Interviewer: The target is a DUF309 domain-containing protein from Staphylococcus: MHQQLIEFYVQFHQKQHYFLCHDILEDAWKAQASFTKEDPVVALILIATGCYHHRRGNFAGAHRSYKKALNTIRQHDEATYKDLGVKYHQFEVLLIQLIASTERKQCFTPIVIPLTHKMLENILTHYPNYHILTTVTASPYILHHHKLRNRDEVIEARMQALQNKKR

The starting binder is a nanobody, numbered sequentially like the target: EVQLVESGGGLVQAGGSLRLSCAASGFNFSLVFVTWYRQAPGKEREWVAAISSEDTTNYADSVKGRFTISRDNSKNTVYLQMNSLKPEDTAVYYCNVKDLSPRVGINTYWGQGTQVTVSS

The predicted pose of the binder on its target:
């Protein structure tokens, strides 16, 4: 799952491709010998789902996803989220803020998941051109990706494109 | 206040060597990721080499085996040793520092660049 976490954070922060983010970690999560909805990685899947809905103006869907994410992280400890590359307490604050934002029907602005220094170095080692996009993406492809055919084909094509940019 | 100063560029004959330095002041060097980039006239800036805070290194395919990146934490300096230089290595070389010290996100800093010219 380590490689899938790196790609998730790159797609989440640099491309804001939340649909692909969901698929990357859902596939990795379900590939485990056992998996449950209480698994710590599900919180990352849920914040991506929340951001997807929030950006499209679906505040109710975003609110449900962010609340489920917060409930999930509260069932686990700081060490568990450190293993996923996440600063636990800052992630909890972020989720609380996102829940409040959806309750007030505030327009989506790009968010930054608080990553550990080790995860940031791992990302930069694999993607030296990694950066955080601070405005909502204008890419029609990323905004409307849910209309694509097969998510395996989409994931593979995007992983190939990311590898080509790294080179 | 942070500062990045590249030095060590110059004119060299093909097959020769140069050593670039990136003096990086105002950073906690245990929390930086340092990259060399280069840009030839009329071309896009391209990644060359990177070194992590724990001395893990990575190189573009075009420079592997010829270039070596290293760091000296006591001098807050990163080096790029360039051997077996070719005319296609001619470019302005930029030091890039990614500062990982912010609570959230990263800060990115660029040096002013140093010219490397390789004559045939």
């Amino acid at each position: 799952m380590h490689q899938q976490l790196i790609e998730f954070y790159v797609q989440f922060h640099q491309k804001q491709h939340y649909f692909l983010c969901h698929d990357i970690l859902e596939d990795a999560w379900k590939a485990q010998a056992s998996f449950t909805k209480e698994d710590p990685v599900v919180a990352l899947i849920l914040i991506a789902t929340g951001c997807y809905h929030h950006r499209r103006g679906n505040f109710a869907g975003a609110h449900r996803s962010y609340k489920k994410a917060l409930n999930t992280i509260r069932q686990h400890d700081e060490a568990t989220y450190k293993d996923l590359g996440v600063k636990y307490h800052q992630f909890e604050v972020l989720l609380i803020q996102l829940i409040a934002s959806t309750e007030r029907k505030q327009c989506f602005t790009p968010i930054v998941i608080p990553l550990t220094h080790k995860m940031l170095e791992n990302i930069l080692t694999h993607y030296p051109n990694y950066h955080i996009l601070t405005t909502v993406t204008a890419s029609p492809y990323i905004l409307h990706h849910h209309k694509l055919r097969n998510r395996d084909e989409v994931i593979e094509a995007r992983m190939q494109a990311l590898q080509n940019k790294k080179r | 206040e942070v500062q990045l100063v590249e030095s060590g560029g110059g004119l060299v004959q093909a097959g020769g060597s140069l050593r670039l330095s990136c003096a990086a002041s105002g950073f906690n060097f245990s929390l930086v990721f340092v990259t060399w980039y280069r840009q030839a006239p009329g071309k896009e800036r391209e990644w060359v080499a990177a070194i992590s805070s724990e001395d893990t290194t990575n190189y573009a395919d075009s420079v592997k085996g010829r270039f070596t990146i290293s760091r000296d934490n006591s001098k807050n300096t990163v080096y790029l040793q360039m051997n077996s230089l070719k005319p296609e290595d001619t470019a302005v070389y930029y030091c890039n520092v990614k500062d990982l010290s912010p609570r959230v996100g990263i800060n990115t800093y660029w040096g002013q660049g140093t010219q490397v010219t390789v004559s045939s």

Designer: The structures and effects on binding all come from computational prediction, so they are presumably reasonable guesses, but none is measured.

Interviewer: The first round makes two binder edits, Asp55Gly in CDR2 and Arg103Val in CDR3. Asp55 has no lasting contact, while Arg103 hydrogen-bonds through its backbone to target Lys87. True or false: predicted binding gets weaker?

Designer: False; it is predicted to be far stronger, and this becomes the template, the design that edits build on. Val103 keeps the backbone bond and also rests against target Gln90, while Gly55 finds no steady partner. That points toward the valine, though this round alone cannot separate the edits.

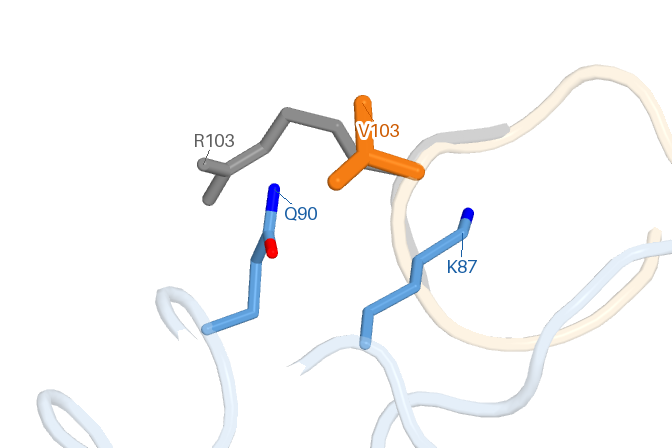
Arg103Val, with the old side chain in gray, the new one in orange, and target Lys87 and Gln90 in blue. Each close-up shows one of several predicted models, with close polar atoms joined by dashes; the text goes by what most predictions agree on, which may be fewer bonds.

Interviewer: Val103Tyr replaces that valine beside target Lys87 and Gln90. Is the variant expected to hold on as well as the template?

Designer: No, far less well, so valine stays. Tyrosine keeps both contacts, and binder Glu54 even gains a salt bridge to target Lys118. The contacts don't explain this loss.

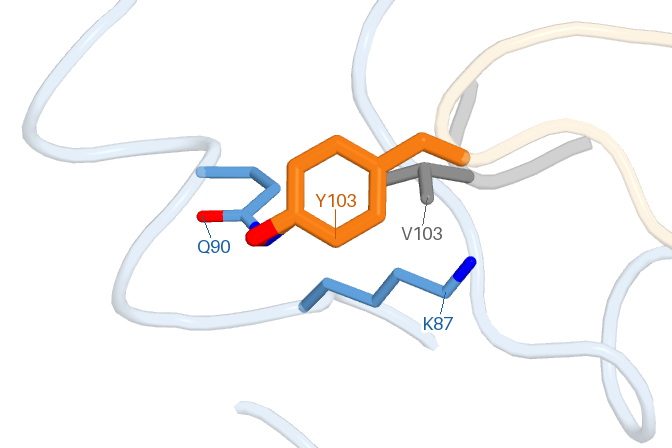
Val103Tyr beside target Lys87 and Gln90.

Interviewer: In CDR1, Phe33 lies against Leu124 and Thr125 on a target helix. How does Phe33Tyr affect the computed favourability of binding?

Designer: It drops sharply. Tyrosine touches target Glu121 and Leu124 and hydrogen-bonds to Thr125. Its hydroxyl may have to shed water to sit there, a cost the new bond may not repay.

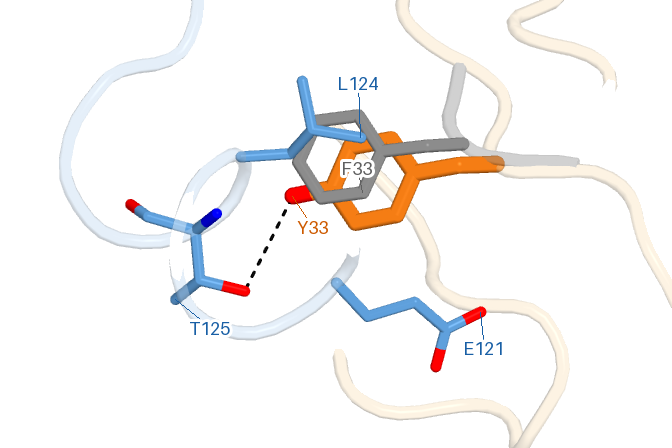
Phe33Tyr with target Glu121, Leu124 and Thr125.

Interviewer: Its neighbour Val32 only grazes target Glu121. Gain, loss or no change from Val32His?

Designer: A large predicted loss. The binder can't be placed reliably, so there are no new contacts to interpret. Perhaps valine helps shape CDR1 in a way the larger, more polar histidine cannot.

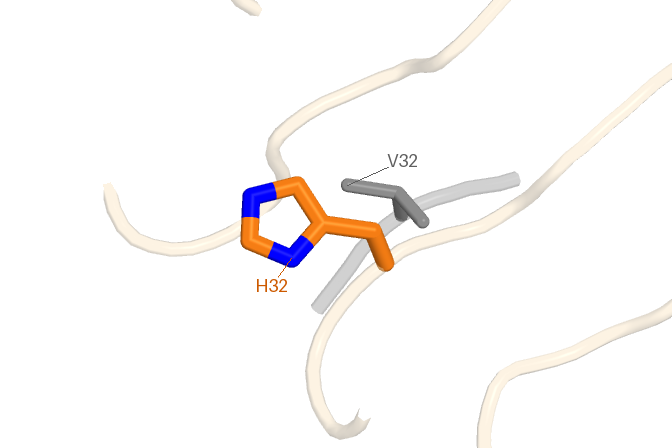
Val32His, with no target residue near enough to be drawn.

Interviewer: Ile106 in CDR3 sits against target Leu120 and Tyr130. True or false: with Ile106Phe, the binder is predicted to bind less well than the template?

Designer: False; predicted binding improves, and Phe106 joins the template. The ring keeps both partners and reaches target Ile132, while binder Phe33 picks up target Glu121. A larger nonpolar side chain probably covers this hydrophobic patch more fully.

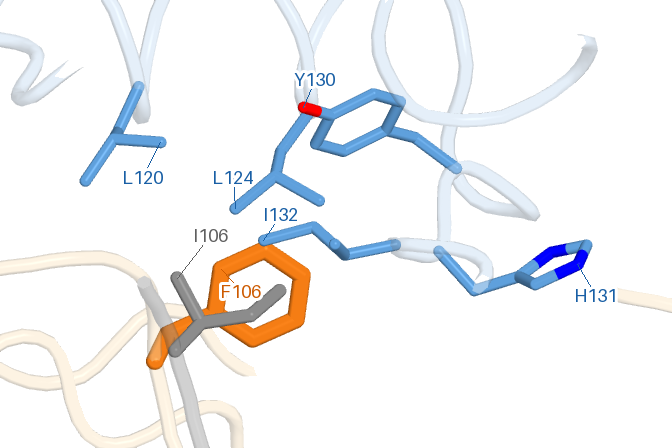
Ile106Phe among target Leu120, Leu124, Tyr130, His131 and Ile132.

Interviewer: Leu100, also in CDR3, touches target Leu120 and Glu121, and its backbone hydrogen-bonds to His117. Does the Leu100Asp variant still hold on as well?

Designer: No, its predicted hold is much weaker, and no dependable arrangement emerges. Aspartate would remove hydrophobic contact with target Leu120 and bring a negative charge near Glu121, both plausible penalties.

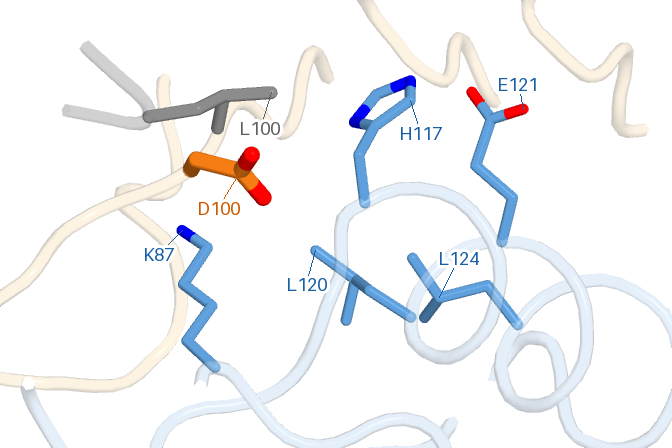
Leu100Asp with target Lys87, His117, Leu120, Glu121 and Leu124.

Interviewer: Val103Tyr comes up again, now alongside Phe106, with the valine still contacting target Lys87 and Gln90. What happens to the modelled favourability of binding?

Designer: It goes down. Tyrosine retains the backbone bond to Lys87, but this time loses Gln90. Losses on two templates suggest that this bulky side chain suits the spot less well than a compact one.

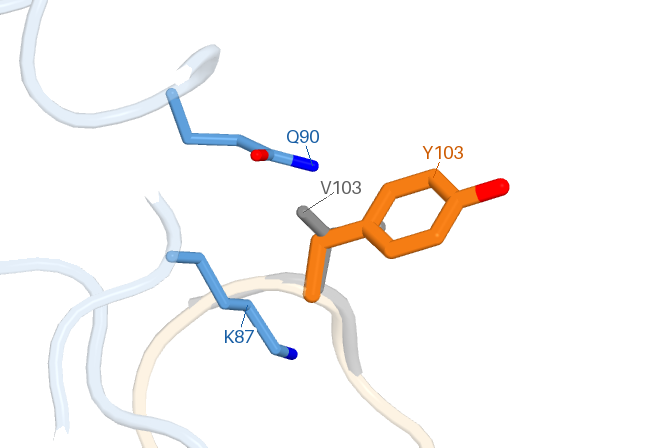
Val103Tyr next to target Lys87 and Gln90.

Interviewer: Binder Phe33 now spans target Glu121, Leu124 and Thr125. Is Phe33Leu a gain, a loss or no change?

Designer: A heavy loss in predicted binding. Leucine reaches only Leu124. Binder Phe106 gains contact with that residue too, but hydrogen bonds disappear from binder Tyr37 to target Asn129 and from binder Asn58 to the backbone of target Thr125. The broad ring may seat the helix so that these bonds can form.

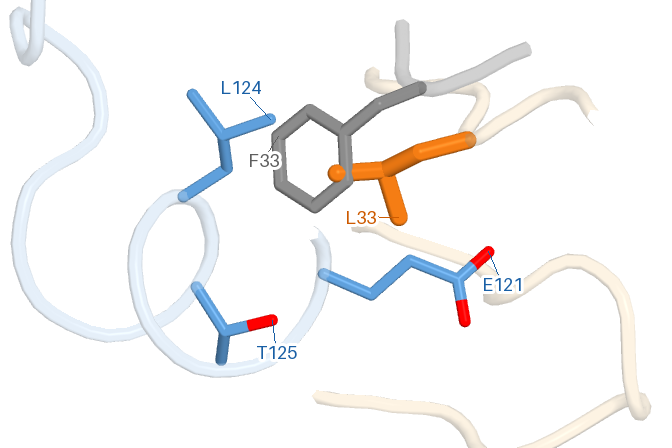
Phe33Leu with target Glu121, Leu124 and Thr125.

Interviewer: Binder Phe106 covers target Leu120, Tyr130 and Ile132. True or false: Phe106Trp weakens the expected binding?

Designer: True, and by a lot. Tryptophan keeps those partners and adds target His131, so the contacts alone give no explanation. Its double ring may exceed what the site comfortably accepts.

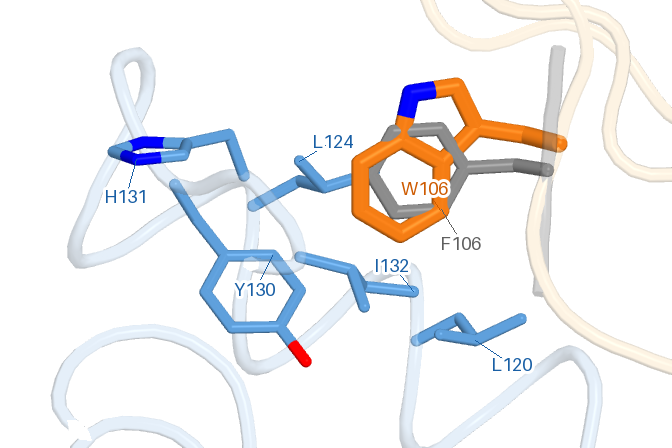
Phe106Trp among target Leu120, Leu124, Tyr130, His131 and Ile132.

Interviewer: This round pairs Phe33Asp with Thr35Ile in CDR1. Phe33 lies on the target helix around Leu124, and Thr35 just brushes target Pro128. Does the variant keep its grip?

Designer: No, it is predicted to grip far less well, and its position is uncertain. Replacing a ring with an acid near target Glu121 and Leu124 looks costly, but I can't separate that from the edit at 35.

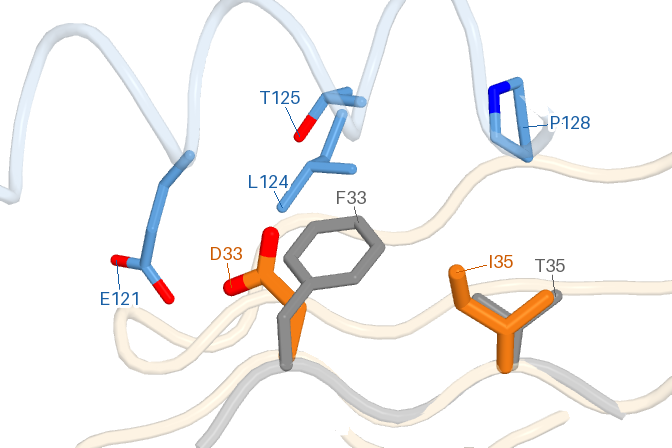
Phe33Asp and Thr35Ile laid onto the template's pose, with target Glu121, Leu124, Thr125 and Pro128.

Interviewer: In CDR2, Ser52 lightly touches target Glu121 and Thr125, and Ser53 hydrogen-bonds to Glu121 through both backbone and side chain. How do Ser52Asn and Ser53Gly together affect the favourability of binding?

Designer: It is computed to fall. Asn52 leans on Glu121 and Gly53 keeps the backbone bond, but the side-chain bond is gone, as is binder Phe33's contact with Glu121. Losing a hydroxyl that suits the carboxylate may matter, though either edit could be responsible.

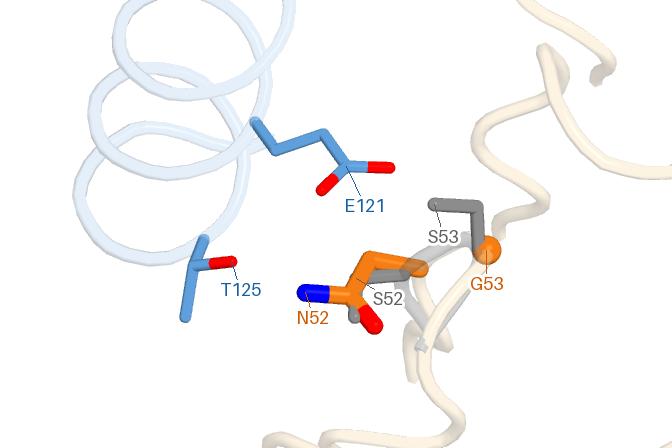
Ser52Asn and Ser53Gly beside target Glu121 and Thr125.

Interviewer: Lys98 in CDR3 rests on target Leu124. Gain, loss or no change from Lys98Val?

Designer: A predicted loss. Valine still touches Leu124, but binder Phe33 and Asn58 let go of target Thr125, and binder Tyr37 loses its bond to target Asn129. A short, branched residue here may shift how the surrounding surface sits.

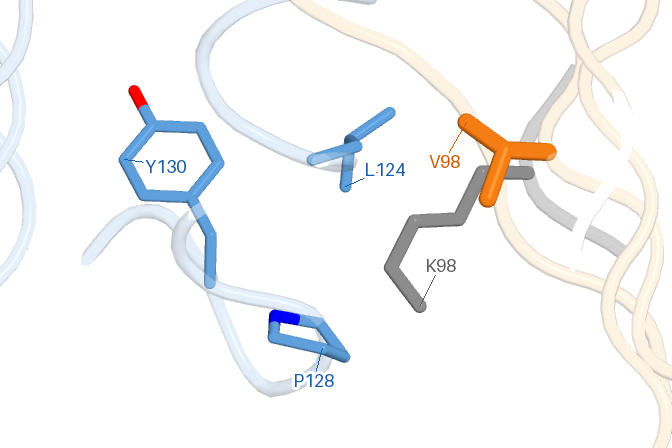
Lys98Val with target Leu124, Pro128 and Tyr130.

Interviewer: Val103Arg restores the binder's original residue where valine contacts target Lys87 and Gln90. True or false: predicted binding falls below the template's?

Designer: True, far below. The backbone bond to Lys87 survives, but the Gln90 contact goes, and binder Phe33 loses target Thr125. Since Gly55 is unchanged, this isolates valine's value. Arginine may pay for its flexibility, or for bringing positive charge near Lys87.

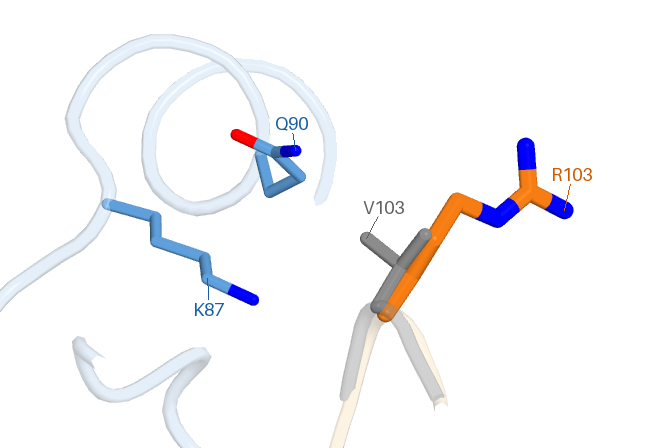
Val103Arg beside target Lys87 and Gln90.

Interviewer: Now Phe33Met comes with Asn58Tyr in CDR2. Phe33 touches target Glu121, Leu124 and Thr125, and Asn58 hydrogen-bonds to the Thr125 backbone. Does this variant hold on as well as before?

Designer: No, its modelled hold is far weaker. Met33 keeps Leu124 and Thr125 but loses Glu121, and Tyr58 touches Thr125 without the bond. Binder Leu31 also leaves target His117, and binder Tyr37 loses its bond to target Asn129. The interface seems to loosen broadly, though neither edit can be singled out.

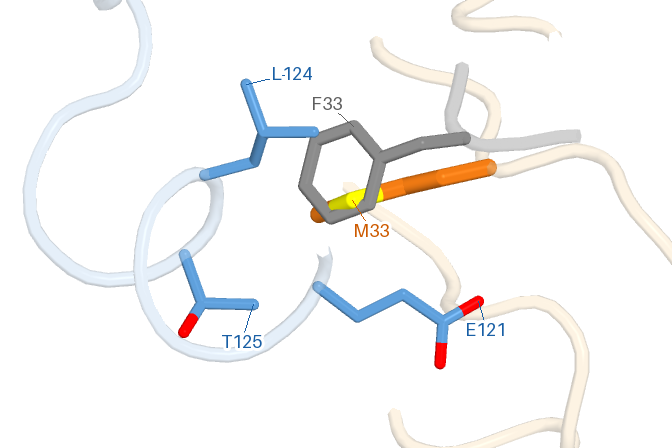
Phe33Met with target Glu121, Leu124 and Thr125.

Interviewer: Lys98Arg replaces the binder lysine lying against target Leu124. How does the thermodynamic favourability of binding respond?

Designer: It is predicted to rise, and Arg98 enters the template. Arginine keeps the Leu124 contact and adds hydrogen bonds to the target backbone at Pro128 and Tyr130. It probably combines lysine's reach, which valine lacks, with a head that can donate to several carbonyls.

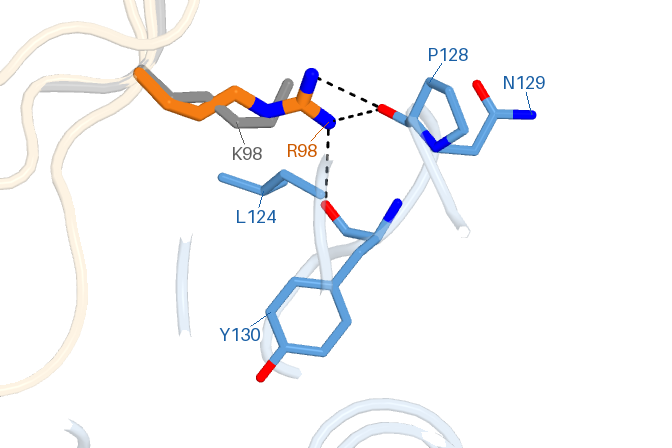
Lys98Arg with target Leu124, Pro128, Asn129 and Tyr130.

Interviewer: Binder Phe33 meets target Glu121, Leu124 and Thr125, while binder Leu100 meets His117, Leu120 and Glu121. Gain, loss or no change from Phe33Asn with Leu100Glu?

Designer: A large computed loss, with no trustworthy placement of the binder. Two hydrophobic residues turn polar, and one would put an acid near target Glu121. Either edit could account for it.

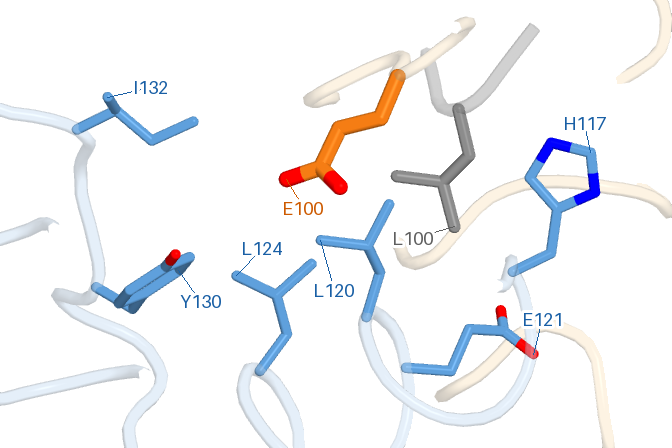
Leu100Glu laid onto the template's pose, with target His117, Leu120, Glu121, Leu124, Tyr130 and Ile132.

Interviewer: Which design comes out best overall?

Designer: The one carrying Asp55Gly, Lys98Arg, Arg103Val and Ile106Phe. It is predicted to bind far better than the start, with a confidently modelled interface.

Its sequence is: EVQLVESGGGLVQAGGSLRLSCAASGFNFSLVFVTWYRQAPGKEREWVAAISSEGTTNYADSVKGRFTISRDNSKNTVYLQMNSLKPEDTAVYYCNVRDLSPVVGFNTYWGQGTQVTVSS

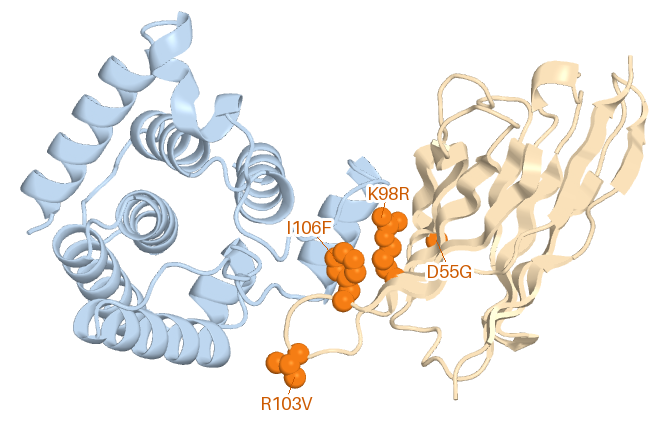
The whole final complex, with the target in pale blue, the binder in pale orange and side chains that differ from the start as orange spheres.

Interviewer: What does this target want from a binder?

Designer: The predictions favor well-sized hydrophobic side chains against the target helix around Leu120 and Leu124 and the loop after it: phenylalanine at binder positions 33 and 106, and leucine at 100. They also favor compact valine at 103 against target Gln90, and arginine at 98 to bond with the target loop's backbone. Binder Tyr37, Ser53 and Asn58 supply further hydrogen bonds that seem worth keeping, although none is edited alone.

They disfavor an acid at 100 near target Glu121, histidine at 32, valine at 98, tyrosine or arginine at 103, and tryptophan at 106. Every variant that replaces Phe33 fares far worse. Extra contacts alone are no guarantee: Tyr33 and Trp106 both add some, yet sharply weaken predicted binding.